User: What does the starting design look like against this target, a putative bacterial PIN-family toxin from a toxin-antitoxin system?

Target: MNIVLDTNVFISAVLWTGLPHEALKLIFASFQLVQSPETLVELENVLKRKKFQEILLKRNLDVGTIMKSLLMQCEVYTVSANTKRKMNTISIDDTDDLIFIGLALEAHAKYIVSGDEHLLKLKRTFDIDILTVQQFLGKSKS

Starting minibinder: MSLSRWYIAKGSKNPELIKLFERNVRKVGKAFFELLEKGDEESRRRYERAMRLAEEAFEKLMQ

Predicted starting complex, target first:
């Protein structure tokens, strides 16, 4: 079962203990995390911002370690022209969020797990459920 | 189309090498979370060893 995490959920899962961290552990154990070139580029760019670099340094972690572990665990999908045409029917306030929907469509993901209110407003698109971390954990543990 | 190491490994016809690779990938995941939680030298060494073994298993699949 394929799962998409938005960038901020993944970063929170790596940097701090808490519900995002527990969700990522469950995904590695029982699901399949998926990525695209676009989501990988966004993740690497965000992790390289000064505030996250300062946190990583204090934790004695680096972007390379995080990206290598992610790439070892995930399956990478290239979003096809057909999938991009389907995305044209989606109305969303923040077009930067379209990369997660495109990945989820291409990979036939069951869930997108996000804290982004613009994604969460959709609740469901093309049989993909868009959930908070709390909602995902509630569905997966009961 | 998936381009991940998992996709390439699934294309192999050698089930023993696929099993070895899959086992090592799971070990990397566990070691990664230990590194994130503890952050000490021992957890780092365990992570680095797990990653090296997974990379070696992948290379065998590609032979």
């Amino acid at each position: 079962m394929n799962i998409v995490l938005d960038t901020n959920v993944f970063i929170s899962a790596v940097l701090w203990t808490g519900l995002p961290h527990e969700a990522l552990k469950l995904i590695f154990a029982s699901f399949q995390l998926v990525q695209s070139p676009e989501t990988l580029v966004e993740l690497e760019n965000v992790l390289k911002r000064k505030k996250f670099q300062e946190i990583l340094l204090k934790r004695n972690l680096d972007v390379g370690t995080i990206m290598k572990s992610l790439l070892m665990q995930c399956e990478v999908y290239t979003v096809s022209a057909n999938t991009k045409r389907k995305m044209n029917t989606i109305s969303i306030d923040d077009t930067d969020d379209l990369i997660f929907i495109g990945l989820a469509l291409e990979a036939h993901a069951k869930y997108i797990v996000s804290g982004d209110e613009h994604l969460l407003k959709l609740k469901r698109t093309f049989d993909i459920d868009i959930l908070t971390v709390q909602q995902f954990l509630g569905k997966s543990k009961s | 189309m998936s381009l991940s190491r998992w996709y390439i490994a699934k294309g192999s016809k050698n089930p023993e090498l696929i099993k070895l690779f899959e086992r090592n990938v799971r070990k990397v995941g566990k070691a990664f979370f230990e590194l994130l939680e503890k952050g000490d030298e021992e957890s780092r060494r365990r992570y680095e060893r797990a990653m090296r073994l997974a990379e070696e298993a992948f290379e065998k699949l590609m032979q």

Reply: All structures and outcomes here are computed, not measured. The binder has three helices. Its N-terminal loop and first helix meet target Met72 and the strand around Glu75. Its second helix lays Phe32, Phe33, Leu35 and Leu36 on a largely nonpolar target surface including Val14, Phe28, Leu61 and Ile66. Its third helix follows target Thr65 to Met72. This is the initial working design.

User: What does p.Phe32Leu/p.Leu36Val/p.Met51Arg do to the binder?

Reply: Predicted affinity is much lower, and no reliable pose emerges. Phe32 and Leu36 shrink where they covered target Ile66, Val14 and Leu61, while position 51 gains a charge beside target Lys68. Any of these could contribute.

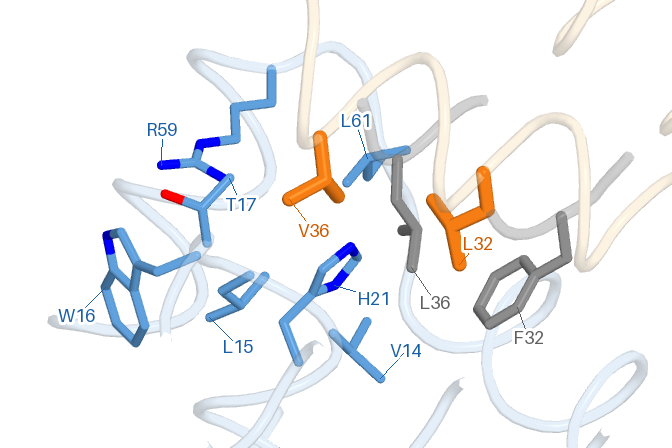
Binder p.Leu36Val and p.Phe32Leu near target Val14, His21 and Leu61, with old side chains gray, new ones orange and target residues blue. Each close-up shows one of several predicted models, with close polar atoms joined by dashes; the description keeps to bonds found in a majority of the models.

User: And p.Ser4Asp/p.Phe21Leu/p.Glu37Asp?

Reply: It underperforms in silico. Asp37 keeps the hydrogen bond to target His21 and the salt bridge to Lys25, but stops packing on His21. Asp4 lets go of the target strand, and the smaller Leu21 leaves target Met72.

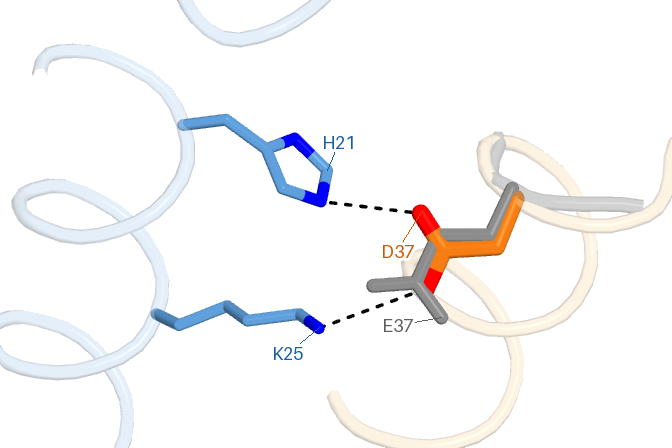
Binder p.Glu37Asp with target His21 and Lys25.

User: How about p.Leu3Phe/p.Phe33Ala/p.Glu37Asn?

Reply: The calculation disfavors it. Phe33 spanned target His21, Leu24, Lys25 and Phe28, whereas alanine reaches only Lys25. Neutral Asn37 gives up the salt bridge, and position 3 still only grazes target Val76.

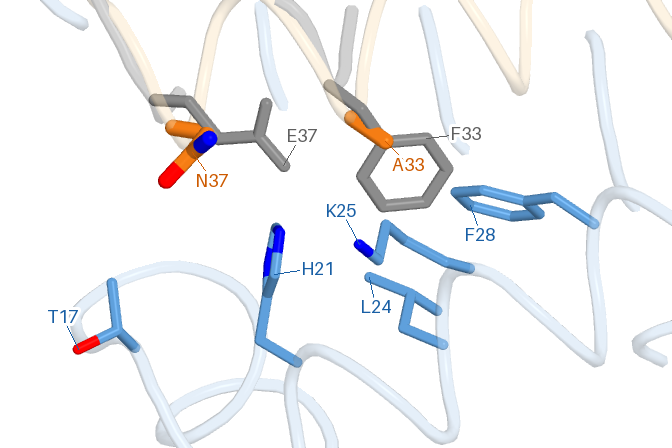
Binder p.Phe33Ala and p.Glu37Asn with target His21, Leu24, Lys25 and Phe28.

User: What about p.Lys38Glu/p.Tyr47Phe/p.Met51Phe?

Reply: Predicted affinity is about the same, so the working design stays. Phe47 trades hydrogen bonds to target Thr65 and Ser69 for broader packing. Phe51 covers target Lys68 and Met72 as methionine did, and position 38 remains off the interface.

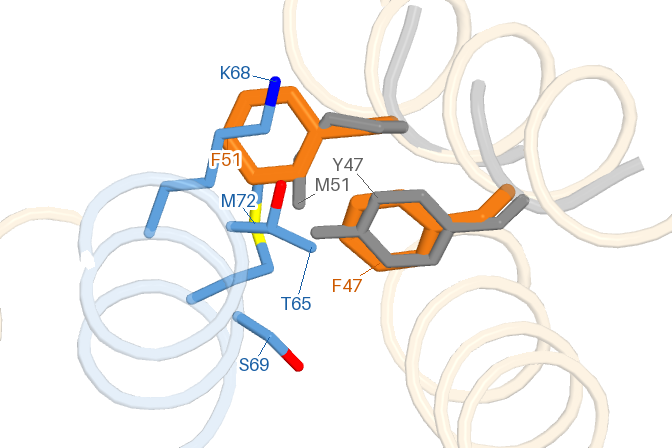
Binder p.Tyr47Phe and p.Met51Phe with target Thr65, Lys68, Ser69 and Met72.

User: And p.Ser4Asp/p.Leu36Phe/p.Arg44His?

Reply: It is inferior by the score. Phe36 extends to target Leu15, Trp16 and Thr17, Asp4 bonds to the target's Val76 backbone, and His44 keeps the bond to Asn60. However, binder Glu37 loses target His21, perhaps displaced by the neighboring ring.

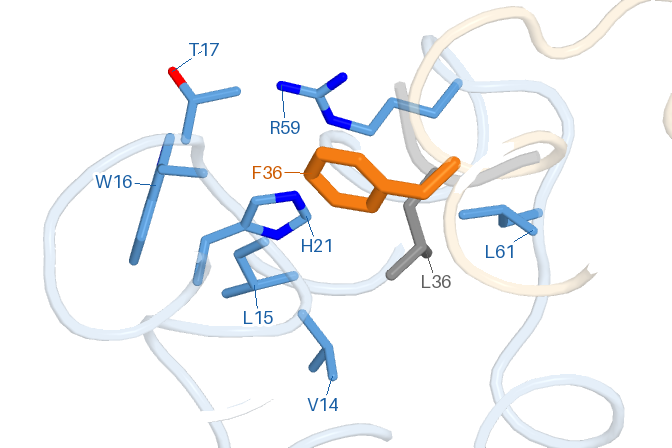
Binder p.Leu36Phe with target Val14, Leu15, Trp16, Thr17 and His21.

User: How does p.Val25Leu/p.Phe32Thr/p.Tyr47Leu fare?

Reply: Predicted affinity is lower. Thr32 hydrogen-bonds to target Ser69 but leaves Ile66, and Leu47 retains only packing on Ser69. Leu25 still touches target Met72. Removing both aromatic rings probably leaves this target helix less well covered.

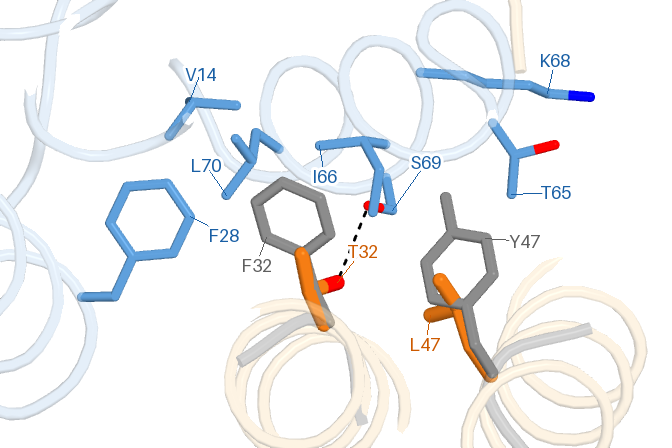
Binder p.Phe32Thr and p.Tyr47Leu with target Thr65, Ile66 and Ser69.

User: And p.Phe33Tyr/p.Glu37Asn/p.Arg44Glu?

Reply: This design underperforms in silico. Tyr33 hydrogen-bonds to target His21 but leaves Leu24 and Phe28, suggesting its hydroxyl draws the ring off the nonpolar patch. Asn37 loses the salt bridge to target Lys25, and Glu44 cannot donate arginine's hydrogen bond to the Asn60 backbone.

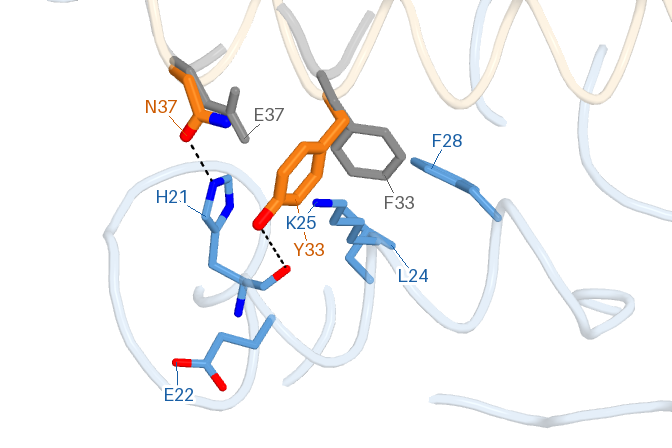
Binder p.Phe33Tyr and p.Glu37Asn with target His21, Leu24, Lys25 and Phe28.

User: What happens with p.Ser4Tyr/p.Val25Phe/p.Glu37Thr?

Reply: It is strongly disfavored by the calculation. Phe25 keeps valine's contacts with target Met72 and Gln73, but Tyr4 leaves the strand. Short, uncharged Thr37 forfeits both the hydrogen bond to target His21 and the salt bridge to Lys25.

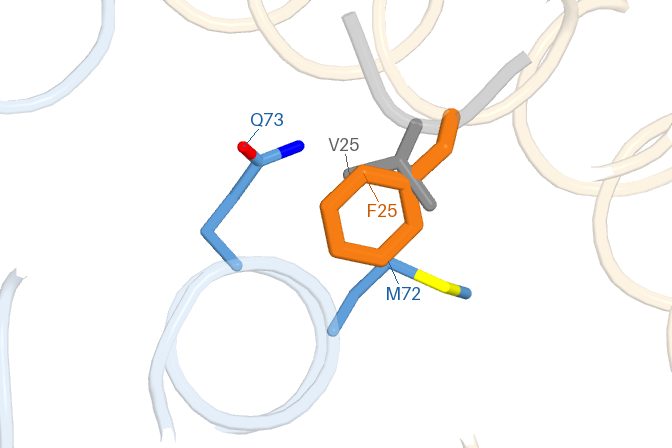
Binder p.Val25Phe with target Met72 and Gln73.

User: And p.Trp6Phe/p.Phe33Leu/p.Leu36Arg?

Reply: Predicted affinity is far lower, with no dependable pose to inspect. Phe6 lacks the ring NH that bonded to the target's Met72 backbone, and Leu33 is smaller. Arg36 would bring charge to nonpolar target Val14 and Leu61, near Arg59, a plausible problem.

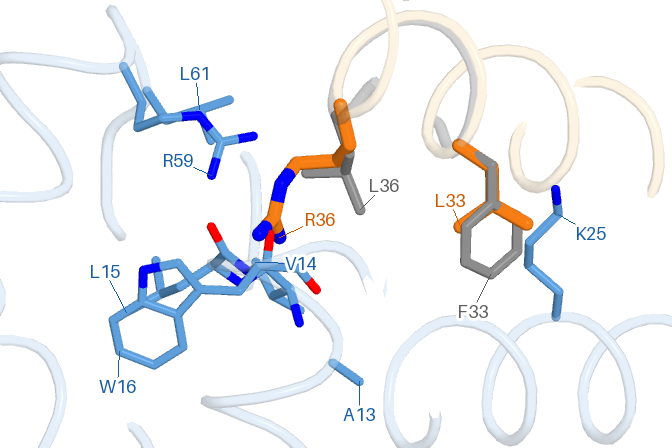
Binder p.Leu36Arg and p.Phe33Leu, laid onto the earlier pose, with target Val14, Lys25, Arg59 and Leu61.

User: How about p.Phe33Leu/p.Leu36Met/p.Tyr47Trp?

Reply: By the score, it is inferior. Leu33 keeps phenylalanine's partners and Trp47 still bonds to target Ser69. But Met36 loses target His21 and Arg59, and binder Glu37 loses its salt bridge, suggesting a looser fit there.

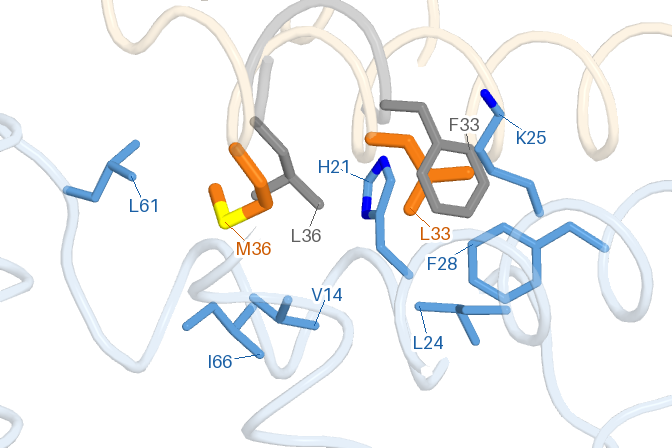
Binder p.Phe33Leu and p.Leu36Met with target Val14, His21, Phe28 and Leu61.

User: And p.Phe32Tyr/p.Arg44Leu/p.Met51Val?

Reply: It underperforms heavily in silico. Tyr32 shifts from target Ile66 toward Phe28, Leu44 cannot bond to the target's Asn60 backbone, and the shorter Val51 loses target Lys68. These losses along one stretch probably add up.

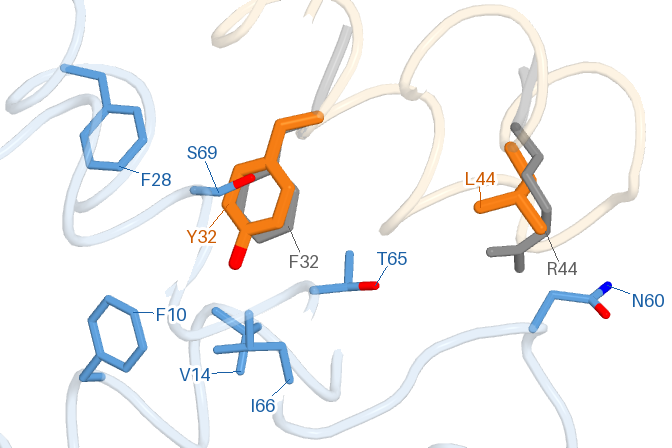
Binder p.Phe32Tyr and p.Arg44Leu with target Phe28, Asn60, Ile66 and Ser69.

User: What about p.Arg5Tyr/p.Lys10Arg/p.Met51Phe?

Reply: The calculation favors it, and it becomes the working design. Tyr5 packs on target Leu71 as well as Met72, a nonpolar surface suited to a ring. Arg10 preserves the salt bridge to target Glu75, and Phe51 keeps Lys68 and Met72. Phe51 also appeared in the design that tied, so its own contribution is uncertain.

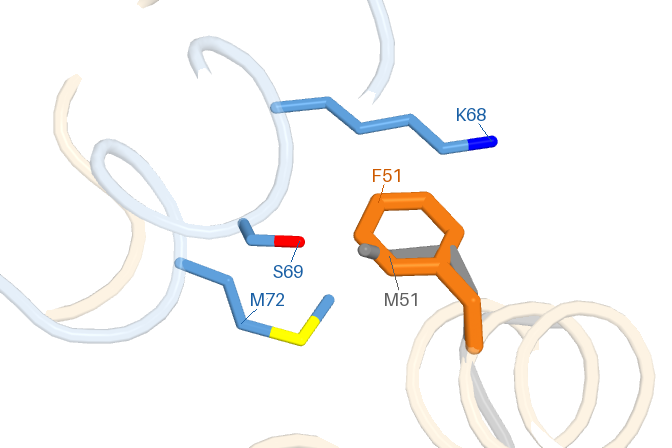
Binder p.Met51Phe with target Lys68, Ser69 and Met72.

User: On that background, what does p.Ser2Ile/p.Ser4Asn/p.Trp6Leu do?

Reply: Predicted affinity is higher, so these substitutions are carried forward too. Ser2 had no stable contact in that background, whereas Ile2 nestles against nonpolar target Pro37, Leu40 and Val76. Asn4 adds a hydrogen bond to the Val76 backbone. Leu6 exchanges target Met72 and Glu75 for Gln73, and binder Arg10 gains a bond to target Gln32. The N-terminus seems better anchored, though no substitution is isolated.

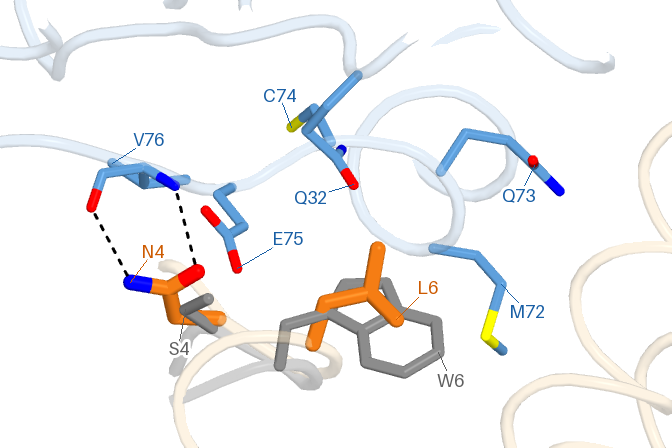
Binder p.Trp6Leu and p.Ser4Asn with target Gln32, Met72, Gln73, Glu75 and Val76.

User: And p.Leu6Tyr/p.Val25Gln/p.Gly29Thr?

Reply: It is inferior to the working design by the score. Tyr6 spreads over target Gln32 and Gln73 to Glu75, and Thr29 bonds to Gln73. Yet Gln25 swaps packing on target Met72 for a backbone bond, and binder Arg10 loses target Gln32. The new polar contacts may not repay those losses.

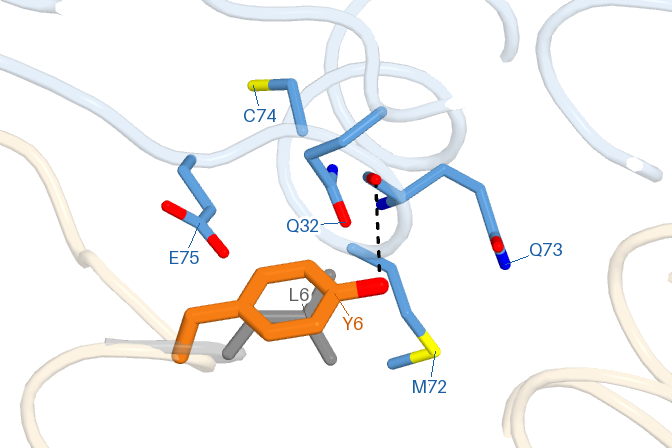
Binder p.Leu6Tyr with target Gln32, Gln73, Cys74 and Glu75.

User: How does p.Leu3Phe/p.Phe33Tyr/p.Glu48Asp fare?

Reply: Predicted affinity is much lower. Tyr33 again abandons target Leu24 and Phe28, now retaining only Lys25. Glu48 forms a salt bridge with target Lys68 in the working design, which the shorter aspartate loses. Position 3 remains marginal.

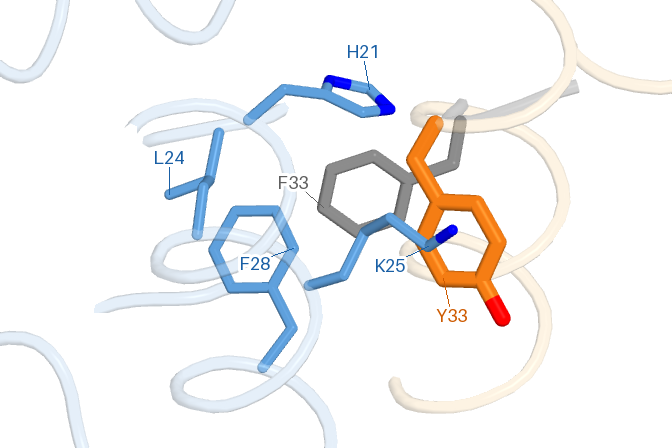
Binder p.Phe33Tyr with target His21, Leu24, Lys25 and Phe28.

User: And p.Ile2Ser/p.Asn4Gln/p.Glu48Asp?

Reply: The calculation disfavors it. Ser2 leaves isoleucine's nonpolar patch for backbone bonds along target Met72 to Cys74, while Gln4 keeps Val76. Asp48 again misses target Lys68, and binder Arg10 loses target Gln32 and Glu75.

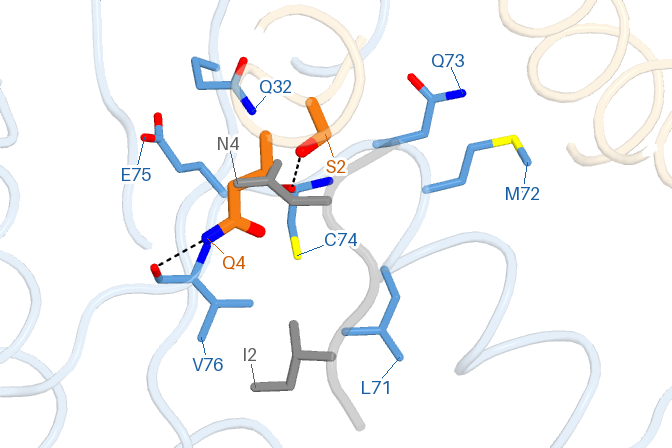
Binder p.Ile2Ser and p.Asn4Gln with target Met72 to Val76, the old binder laid onto the new pose.

User: What about p.Phe21Met/p.Leu35Ile/p.Phe51Trp?

Reply: It is far inferior by the score. The binder adopts a different pose: Met21 still touches target Met72, but Ile35 loses Leu61, and Trp51 loses Lys68 and Met72. Tryptophan's bulk or isoleucine's branching could be responsible.

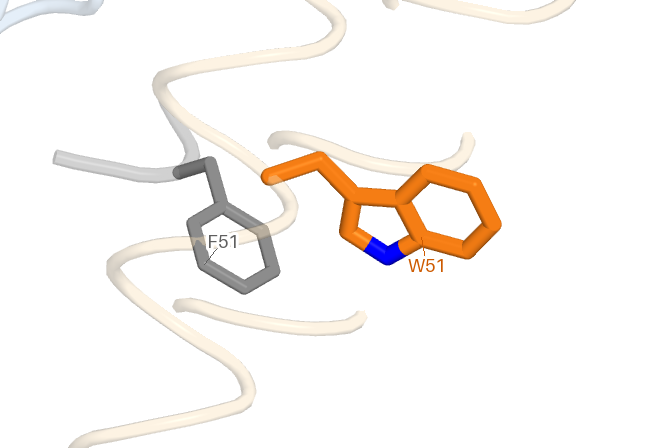
Binder p.Phe51Trp, the old binder laid onto the new pose, with no target residue near enough to draw.

User: And p.Arg10His/p.Val25Glu/p.Val28Leu?

Reply: It underperforms by a wide margin in silico. His10 loses target Gln32 and Glu75, and charged Glu25 hardly meets target Met72 or Gln73. Leu28 packs on those residues instead, but binder Ile2 and Tyr5 lose part of their packing, suggesting a loosened N-terminus.

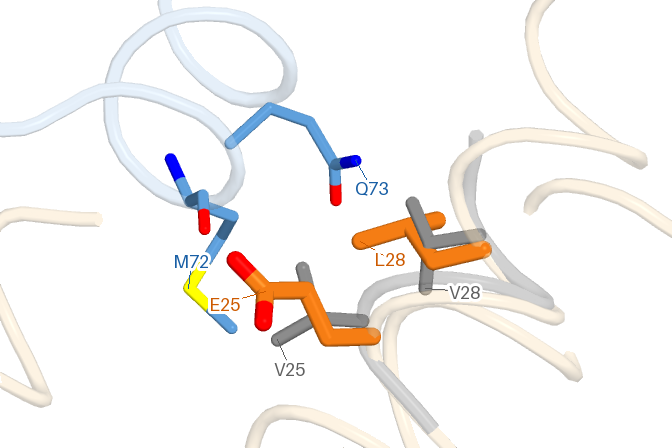
Binder p.Val25Glu and p.Val28Leu with target Met72 and Gln73.

User: Which design is best overall?

Reply: The one carrying p.Ser2Ile/p.Ser4Asn/p.Arg5Tyr/p.Trp6Leu/p.Lys10Arg/p.Met51Phe. Its predicted affinity is far higher than the starting design's, and its interface is modelled with confidence.

Final sequence: MILNYLYIARGSKNPELIKLFERNVRKVGKAFFELLEKGDEESRRRYERAFRLAEEAFEKLMQ

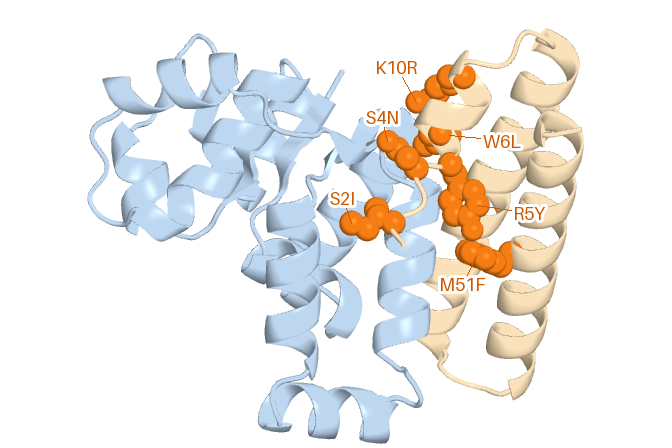
The final complex, target pale blue and binder pale orange, with side chains that differ from the start as orange spheres.

User: What does this target want from a binder?

Reply: Since substitutions came in groups, each preference is an inference. The predictions favor a nonpolar center: binder Phe32, Phe33, Leu35 and Leu36 over target Val14, Leu24, Phe28, Leu61 and Ile66, and binder Tyr5, Phe21, Val25 and Phe51 around target Met72. An aromatic ring suits position 47, beside target Ser69. At the N-terminus, they favor hydrophobic Ile2 against target Pro37, Leu40 and Val76, with Asn4 bonding to the Val76 backbone.

Around the rim, they favor long charged side chains: binder Arg10 for target Glu75, Glu37 for His21 and Lys25, Glu48 for Lys68, and Arg44 for the Asn60 backbone. They disfavor designs that shorten these, shrink or add hydroxyls to the rings at 32 and 33, put charge at 25 or 36, or place tryptophan at 51.